A helix-borne phenylalanine, in the company of other aromatic and aliphatic side chains, marks this site on the DUF6318 domain-containing protein from Rothia. The sequence here may be just one domain of that target, and its partner is a 69-residue minibinder. Every structure and binding outcome below is a computational prediction, and none comes from an experiment.

The target sequence: MAFESFNTSAGTYVPANAEHPAQNVPVPIKTENMGKNSIAGFYDTIGYLNAALNYLLATGDTNPLEVITINPEFTKALLLFTDETGESQAAKSWYVSPQATLSLTSRMPTAVNDYRKDWRYTLDISLGEQQVVNSQASAIPAEQQKFHYAGTIQGTFEKEAWSLTLTVRDQQSTAGASPS

The starting binder: QLLRNFSKESYDLIIQIRAVKVQLAPLMLAGEQNSPEAIGLRKELERLEAALKVSEAKDRAAEAAEDAQ

Modelled complex:
């Protein structure tokens, strides 16, 4: 996905390592196209989603995802990668080298009607080799490092915004996985 | 309410909880939240979260006793 609209005014990006989480992570910003009922508007909204997923994996912060409307089941499942549970607030946790890669697998979307388009996609999530919990680095087992999804993004344009519903036809974990 | 340090028991439980969540997420993304595997993982998650709550209460009590010295 091509998406280049970011606010970087917080400072110079510092990647995560075993000692600290990522700092000054670029914040995705809506583009003008995202308010338009066009292929470019749908494309940019999907590109924003990919940037917001990377922001979530890097920071645990859901604020960029909340800027666009996404089906709740998809958001709820994504939050399991970064969600802190229980009553404890003392543990800070982060992935050292997380990455989400959302790719469109057809050149053009299918126009369903004047306000709805469908686009086939893949989503590859890599958590990397390490996570940090309570200031202690921990290896991520190889079978839990990479996830692959394929399916359809259904976009509905209403009130100057795209609402996205992501469905999955295929999913694969690291063991036996092959990108599709 | 904030712990300065987790015990080893609490730390190990947090790691196990994160591993179960990471295993559950792909099933939920695929719409397989009602599969036997997803149900088993959610049951295990509930067990681990209950155990963590107990372990964190012990950690809070230990910190309170230490502070009273």

In the starting model, the binder's first helix lies across the site. Its Val22 and Ala25 rest on that phenylalanine, the target's Phe81, while its Leu29 meets target Phe74, Ala77 and Tyr149. Earlier in the helix, Arg18 and Lys21 make polar contacts, and Tyr11, Ile14 and Ile15 gather around target Val133. The binder's opening loop and second helix reach the stretch around target Ser88.

Each trial mutates the best design so far, called the parent, and is judged against it. Mutations are always in the binder, and residues numbered above 69 always belong to the target.

Trial 1 changes glutamate 56 to valine, and predicted affinity for the target improves. The glutamate, on the second helix, hydrogen-bonds to target Ser88. Valine instead leans on target Glu87, as binder Leu52 now does too. Removing a negative charge beside an acidic residue is plausibly worth more than the lost bond. This variant becomes the parent.

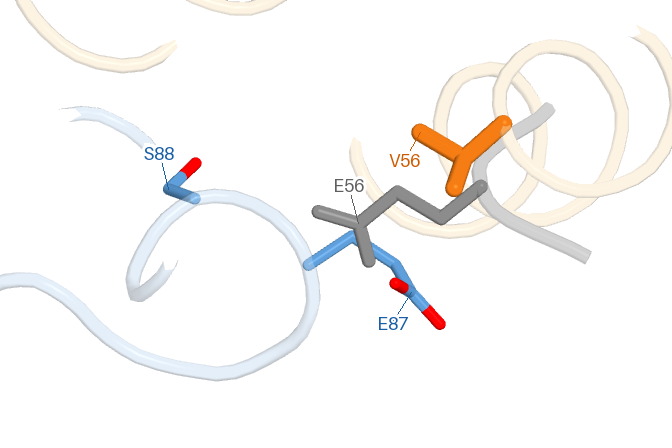
Glutamate 56 to valine near target Glu87 and Ser88, with the old side chain gray, the new one orange and target residues blue. The close-ups each come from a single predicted structure, whose polar contacts are dashed; the text goes by what most predictions agree on, which may be fewer bonds.

In trial 2, changing leucine 52 to tyrosine and arginine 60 to tyrosine hurts predicted binding. Both sit on the second helix. Position 52 moves from target Glu87 to Thr85, and position 60 trades a salt bridge with Glu87 for a faint touch on Gln89 and Ala90. Binder Val56 also leaves Glu87. Loosening the hold on that glutamate may be the cost, though neither mutation can be singled out. The parent stays.

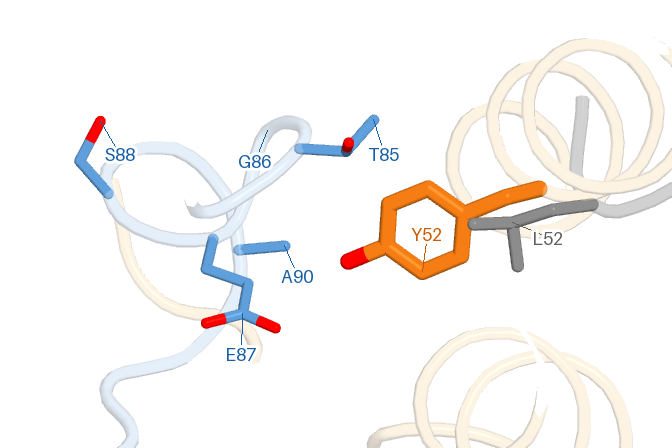
Leucine 52 to tyrosine, with target Thr85, Glu87 and Ser88.

Trial 3 takes lysine 21 to serine, and with it in place the binder is predicted to underperform the parent. Serine still touches target Leu80 but loses the lysine's hydrogen bond to the Asp83 backbone. Lysine offers a long nonpolar stem with a donor at its tip, and serine is probably too short to serve both partners.

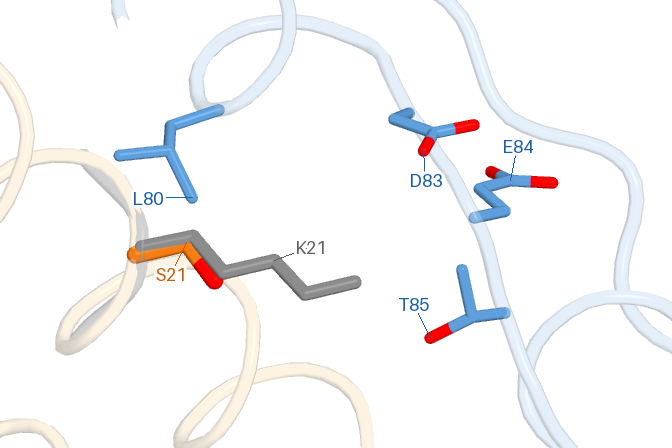
Lysine 21 to serine, with target Leu80, Asp83, Glu84 and Thr85.

Trial 4 pairs lysine 21 to tryptophan with glutamine 23 to asparagine, which makes the design bind far worse in the model. Tryptophan keeps target Leu80 but, like serine, misses the Asp83 backbone. Position 23 only grazes target Gln144 before and after, and binder Arg60 loses its salt bridge to Glu87. Bulk seems no substitute for a flexible donor, although the asparagine may share the blame.

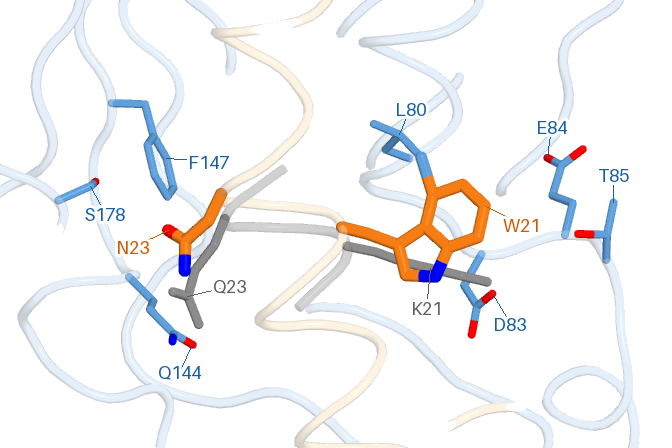
Lysine 21 to tryptophan and glutamine 23 to asparagine, with target Leu80, Asp83 and Gln144.

Trial 5 is leucine 52 to glutamate, and as I read the prediction, it is a loss for binding. The glutamate retains contact with target Glu87 and adds hydrogen bonds to the backbone and side chain of Ser88. A polar group must shed water to make such bonds, and this one also brings like charges together, so simple aliphatic packing may suit the spot better.

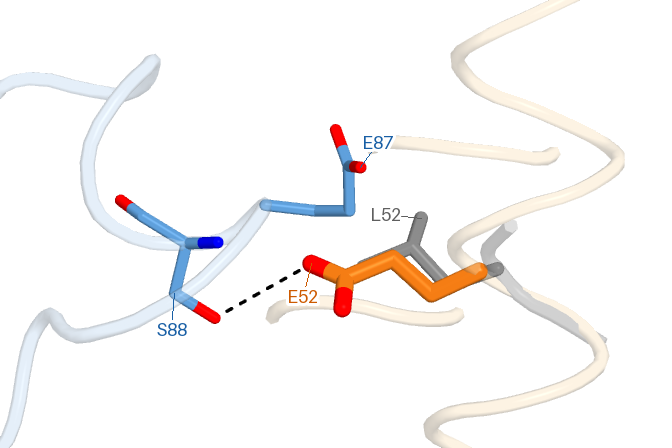
Leucine 52 to glutamate beside target Glu87 and Ser88.

After valine 22 to isoleucine in trial 6, computed affinity is about unchanged. Isoleucine keeps target Leu127, Gln144 and Phe147 while giving up Phe81, and binder Gln23 settles against Gln144. This largely hydrophobic patch apparently accepts either branched side chain. The parent keeps its valine.

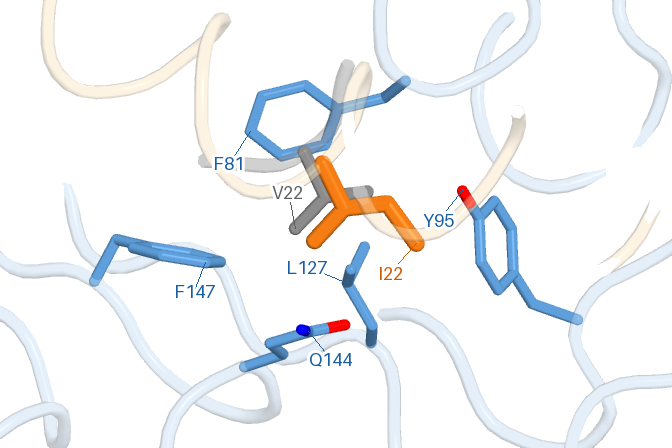
Valine 22 to isoleucine among target Phe81, Leu127, Gln144 and Phe147.

In trial 7, changing alanine 25 to leucine and leucine 27 to serine badly hurts predicted binding. The alanine sits against target Leu80 and Phe81, whereas the new leucine reaches Ala77, Phe81 and Phe147. The binder shifts, and its Lys21, Val22 and Leu52 lose contacts with Asp83, Leu127 and Glu87, respectively. Position 27 loses only a glancing touch on Gln171, so crowding at 25 is the likelier cause, though it is not isolated.

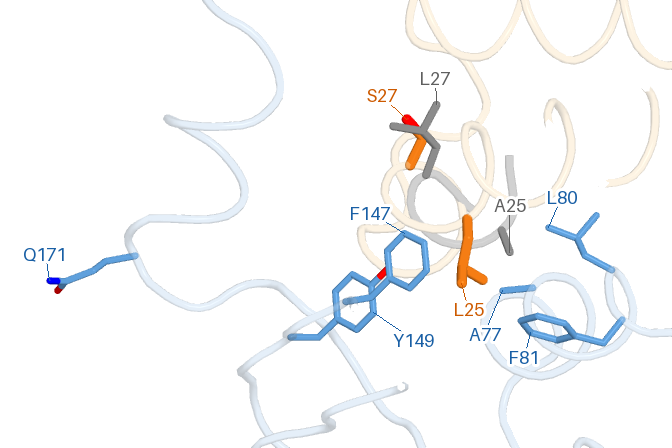
Alanine 25 to leucine and leucine 27 to serine, with target Ala77, Leu80, Phe81, Phe147 and Gln171.

Trial 8 turns alanine 19 to glycine, and the resulting binder is expected to roughly match the parent. Either residue merely brushes target Gln144 from the first helix, suggesting that the methyl group contributes little. The glycine is not carried forward.

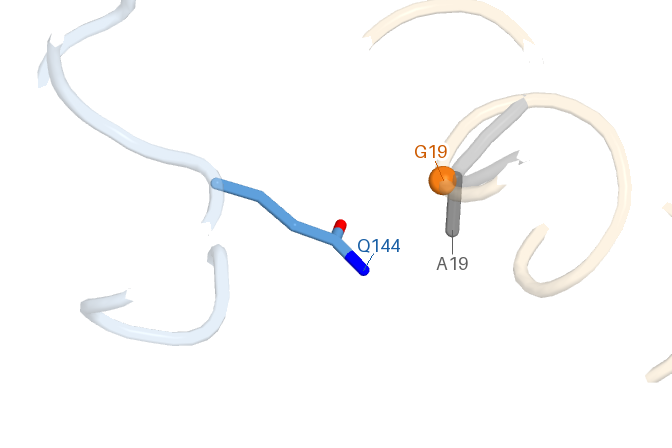
Alanine 19 to glycine beside target Gln144.

Trial 9 combines tyrosine 11 to histidine with alanine 25 to tyrosine, making the modelled binding far worse. Histidine stays on target Val133 and Gln136, with the hydrogen bond moving from the backbone of Gln136 to that of Val133. The new tyrosine adds target Ala77 and Tyr149 to the alanine's partners, but the binder shifts again: its Lys21 loses the Asp83 bond, and its Val22 leaves Phe81 and Leu127. A large residue at 25 may wedge the helix out of place, though the histidine's share is unknown.

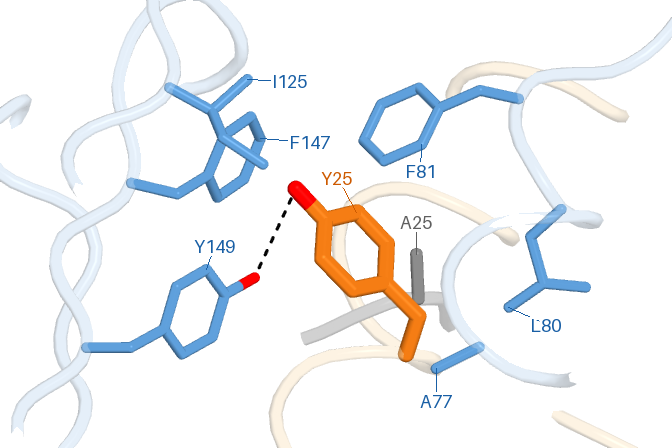
Alanine 25 to tyrosine among target Ala77, Leu80, Phe81 and Tyr149.

Trial 10 brings isoleucine 14 to lysine and glutamine 23 to tyrosine, which I see as a large predicted loss. The lysine stays on target Val133 and forms a salt bridge with Glu84, while binder Arg18 loses its own bridge to that residue. The tyrosine scarcely reaches Glu143 and Gln144. Binder Phe6 also parts from Ala90, and Leu52 from Glu87. The new charge pair may simply displace an old one while packing suffers.

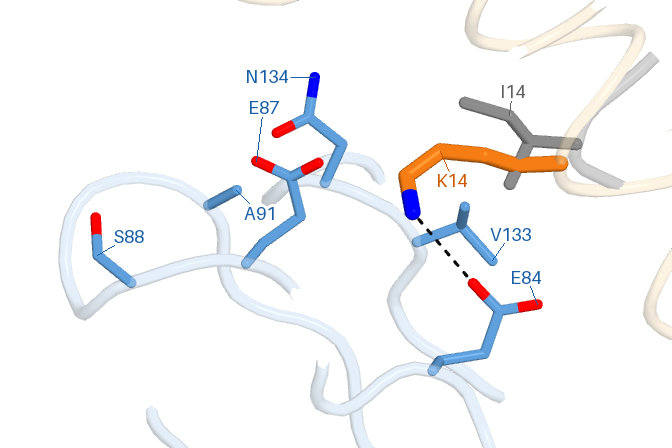
Isoleucine 14 to lysine, with target Glu84, Glu87 and Val133.

After leucine 29 to arginine in trial 11, predicted affinity is sharply reduced. Late in the first helix, the leucine nestles among target Phe74, Ala77, Leu78 and Tyr149. The arginine variant cannot be placed reliably on the target, so its contacts are unknown. The natural inference is that this hydrophobic pocket resists a long, charged side chain.

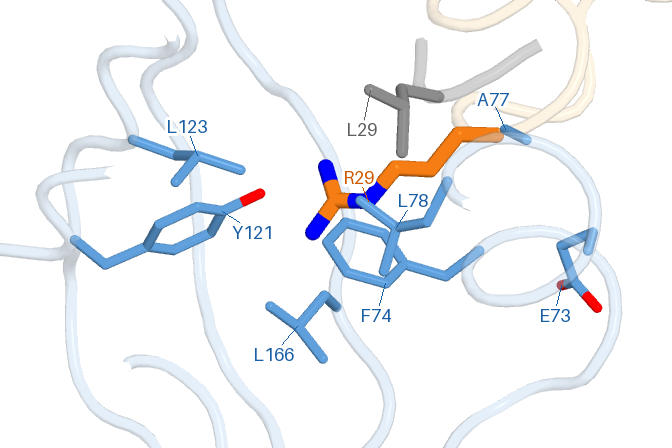
Leucine 29 to arginine, overlaid on the parent's pose, with target Phe74, Ala77 and Leu78.

In trial 12, changing alanine 19 to leucine and leucine 52 to tyrosine greatly hurts computed binding. Leu19 now lies against target Gln144, and Tyr52 keeps contact with Glu87 while bonding to its backbone. Elsewhere, binder Arg18 loses its salt bridge with Glu84 and Lys21 its bond to Asp83. Those losses may outweigh the local gains, which is why the whole interface deserves inspection after a mutation.

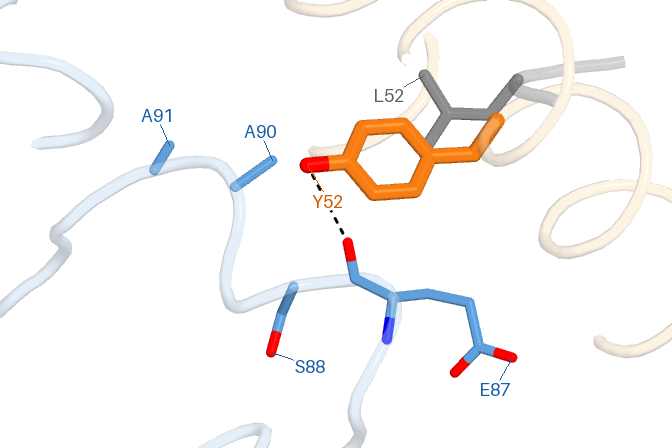
Leucine 52 to tyrosine, with target Glu87, Ser88, Ala90 and Ala91.

With phenylalanine 6 to valine and alanine 19 to serine in place, the binder of trial 13 is predicted to outperform the parent. In the opening loop, valine keeps target Asn134 but releases Ala90 and Ala91. Binder Leu2 takes up Ala91, and Leu3 rests on Ala90 with a hydrogen bond between their backbones. Meanwhile, the serine turns a marginal touch on Gln144 into a hydrogen bond. The rearranged loop, the new hydroxyl or both could be responsible, and both mutations enter the parent.

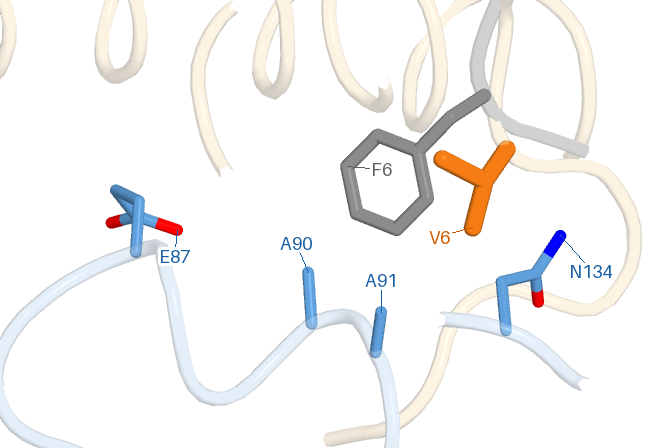
Phenylalanine 6 to valine, with target Ala90, Ala91 and Asn134.

Trial 14 introduces leucine 3 to tyrosine and isoleucine 17 to valine, and the design is expected to bind worse. Tyr3 finds no lasting partner, giving up both the packing and the backbone bond at target Ala90, and binder Leu2 slips off Ala91. Position 17 stays peripheral, skimming Glu87 in place of Ser88. The loosened loop is a plausible cause, though the valine may contribute.

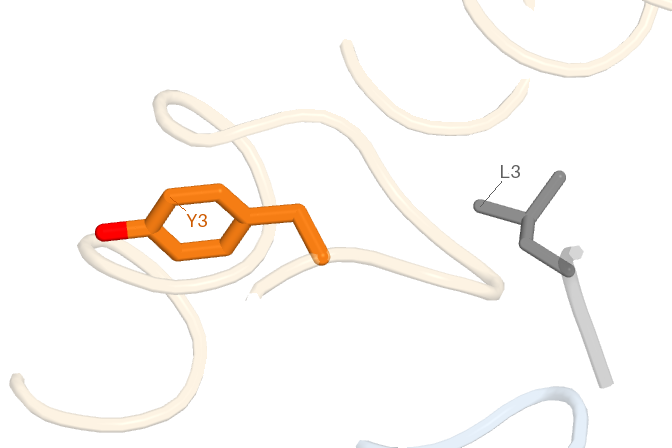
Leucine 3 to tyrosine, with the parent overlaid on the new pose and no target residue near enough to draw.

Trial 15 is leucine 29 to lysine, and I read it as a heavy loss for predicted binding. The leucine contacts target Phe74, Ala77 and Tyr149, while the lysine variant yields no trustworthy bound arrangement. Arginine behaves the same way, strengthening the inference that positive charge does not suit this pocket.

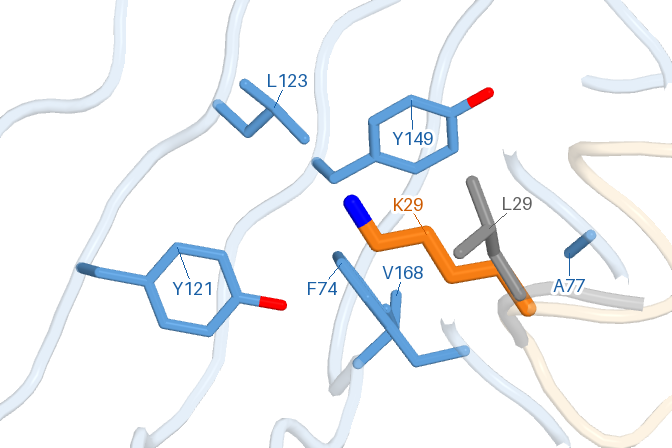
Leucine 29 to lysine, superimposed on the parent's pose, with target Phe74, Ala77 and Tyr149.

After lysine 21 to phenylalanine and valine 22 to tyrosine in trial 16, modelled affinity drops steeply. Phenylalanine keeps target Leu80 but has no side-chain donor for the Asp83 backbone. Tyrosine retains the valine's partners and adds packing and a hydrogen bond with target Tyr95, yet binder Ile15 loses Val133 and Ala30 loses Gln171. The missing Asp83 bond echoes the other replacements at 21, and the added bulk may also unsettle the helix.

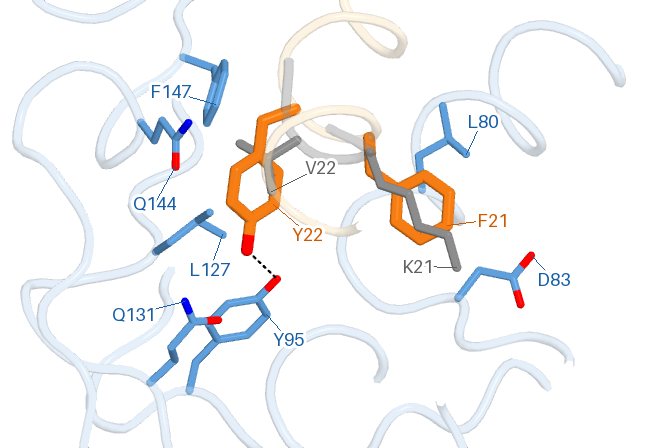
Lysine 21 to phenylalanine and valine 22 to tyrosine, with target Leu80, Asp83, Tyr95 and Phe147.

In trial 17, changing proline 26 to glycine and asparagine 34 to aspartate helps predicted binding. The proline lies against target Phe147 and Tyr149, whereas glycine hydrogen-bonds to Tyr149 through its backbone, and binder Leu29 gains Leu78 and Phe81. Removing the rigid ring may let the first helix seat more snugly. Position 34, in a loop, has no consistent target contact in either form, but an indirect effect remains possible. Both mutations are carried forward.

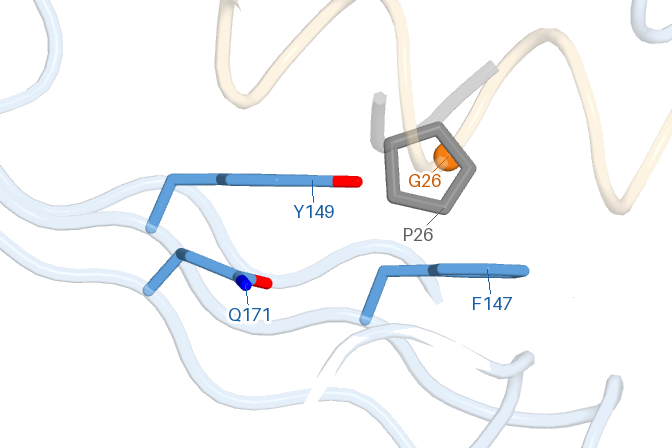
Proline 26 to glycine, with target Phe147, Tyr149 and Gln171.

With arginine 18 to alanine and valine 22 to isoleucine, the binder of trial 18 roughly matches the parent in predicted binding. Alanine gives up the arginine's contact with target Ser93 and its hydrogen bond to Gln131. Isoleucine keeps Leu127 and Phe147 and exchanges Phe81 for Tyr95 and Gln144. Either the arginine matters less than its contacts suggest, or the isoleucine compensates. The parent is retained.

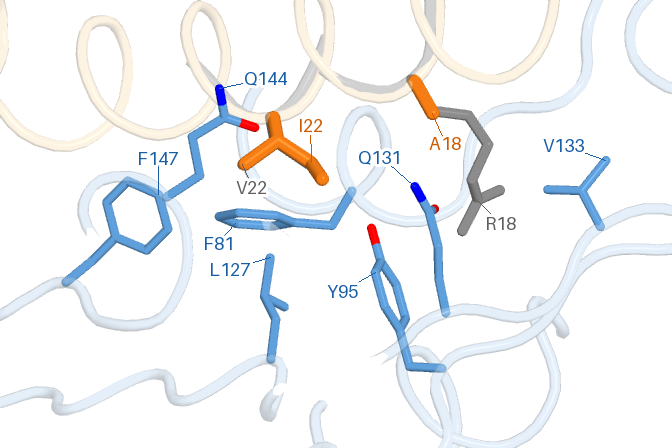
Arginine 18 to alanine and valine 22 to isoleucine, with target Phe81, Tyr95, Leu127 and Gln131.

The best design overall is that of trial 17, predicted to bind far better than the start and modelled with a confident interface. It carries phenylalanine 6 to valine, alanine 19 to serine, proline 26 to glycine, asparagine 34 to aspartate and glutamate 56 to valine.

Its sequence: QLLRNVSKESYDLIIQIRSVKVQLAGLMLAGEQDSPEAIGLRKELERLEAALKVSVAKDRAAEAAEDAQ

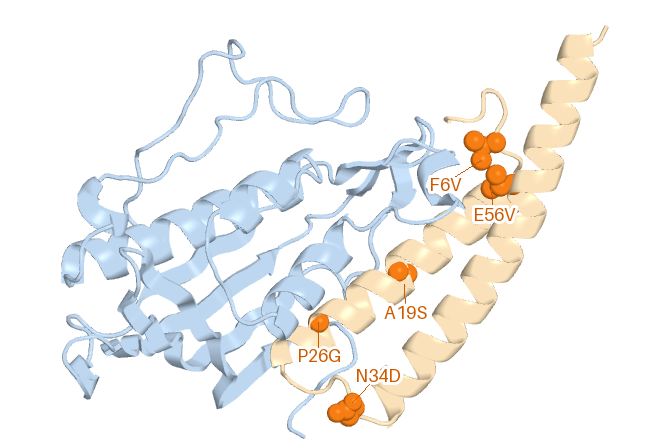
The whole final complex, with the target pale blue, the binder pale orange and side chains that differ from the start as orange spheres.

Against this target, the predictions favor a first helix seated closely on the hydrophobic surface around Phe81. That means leucine at binder position 29 for the pocket of target Phe74, Ala77, Leu78 and Tyr149, a small alanine at 25, and valine or isoleucine at 22. Lysine is preferred at 21, where it spans target Leu80 and reaches the Asp83 backbone. Binder Tyr11, Ile14 and Ile15 supply nonpolar cover for target Val133. On the second helix, aliphatic residues at 52 and 56 suit target Glu87, with binder Arg60 supplying the opposite charge. Valine at 6 with serine at 19, and glycine at 26 with aspartate at 34, are favored as pairs, each accompanied by a new backbone hydrogen bond.

The predictions disfavor positive charge at binder position 29, glutamate at 52 or 56, and replacements at 21 that give up the Asp83 bond. Paired mutations also warn against bulk at 25 and against detaching the opening loop from target Ala90. Throughout, a new contact tends to be a poor bargain when it costs established ones elsewhere on the interface.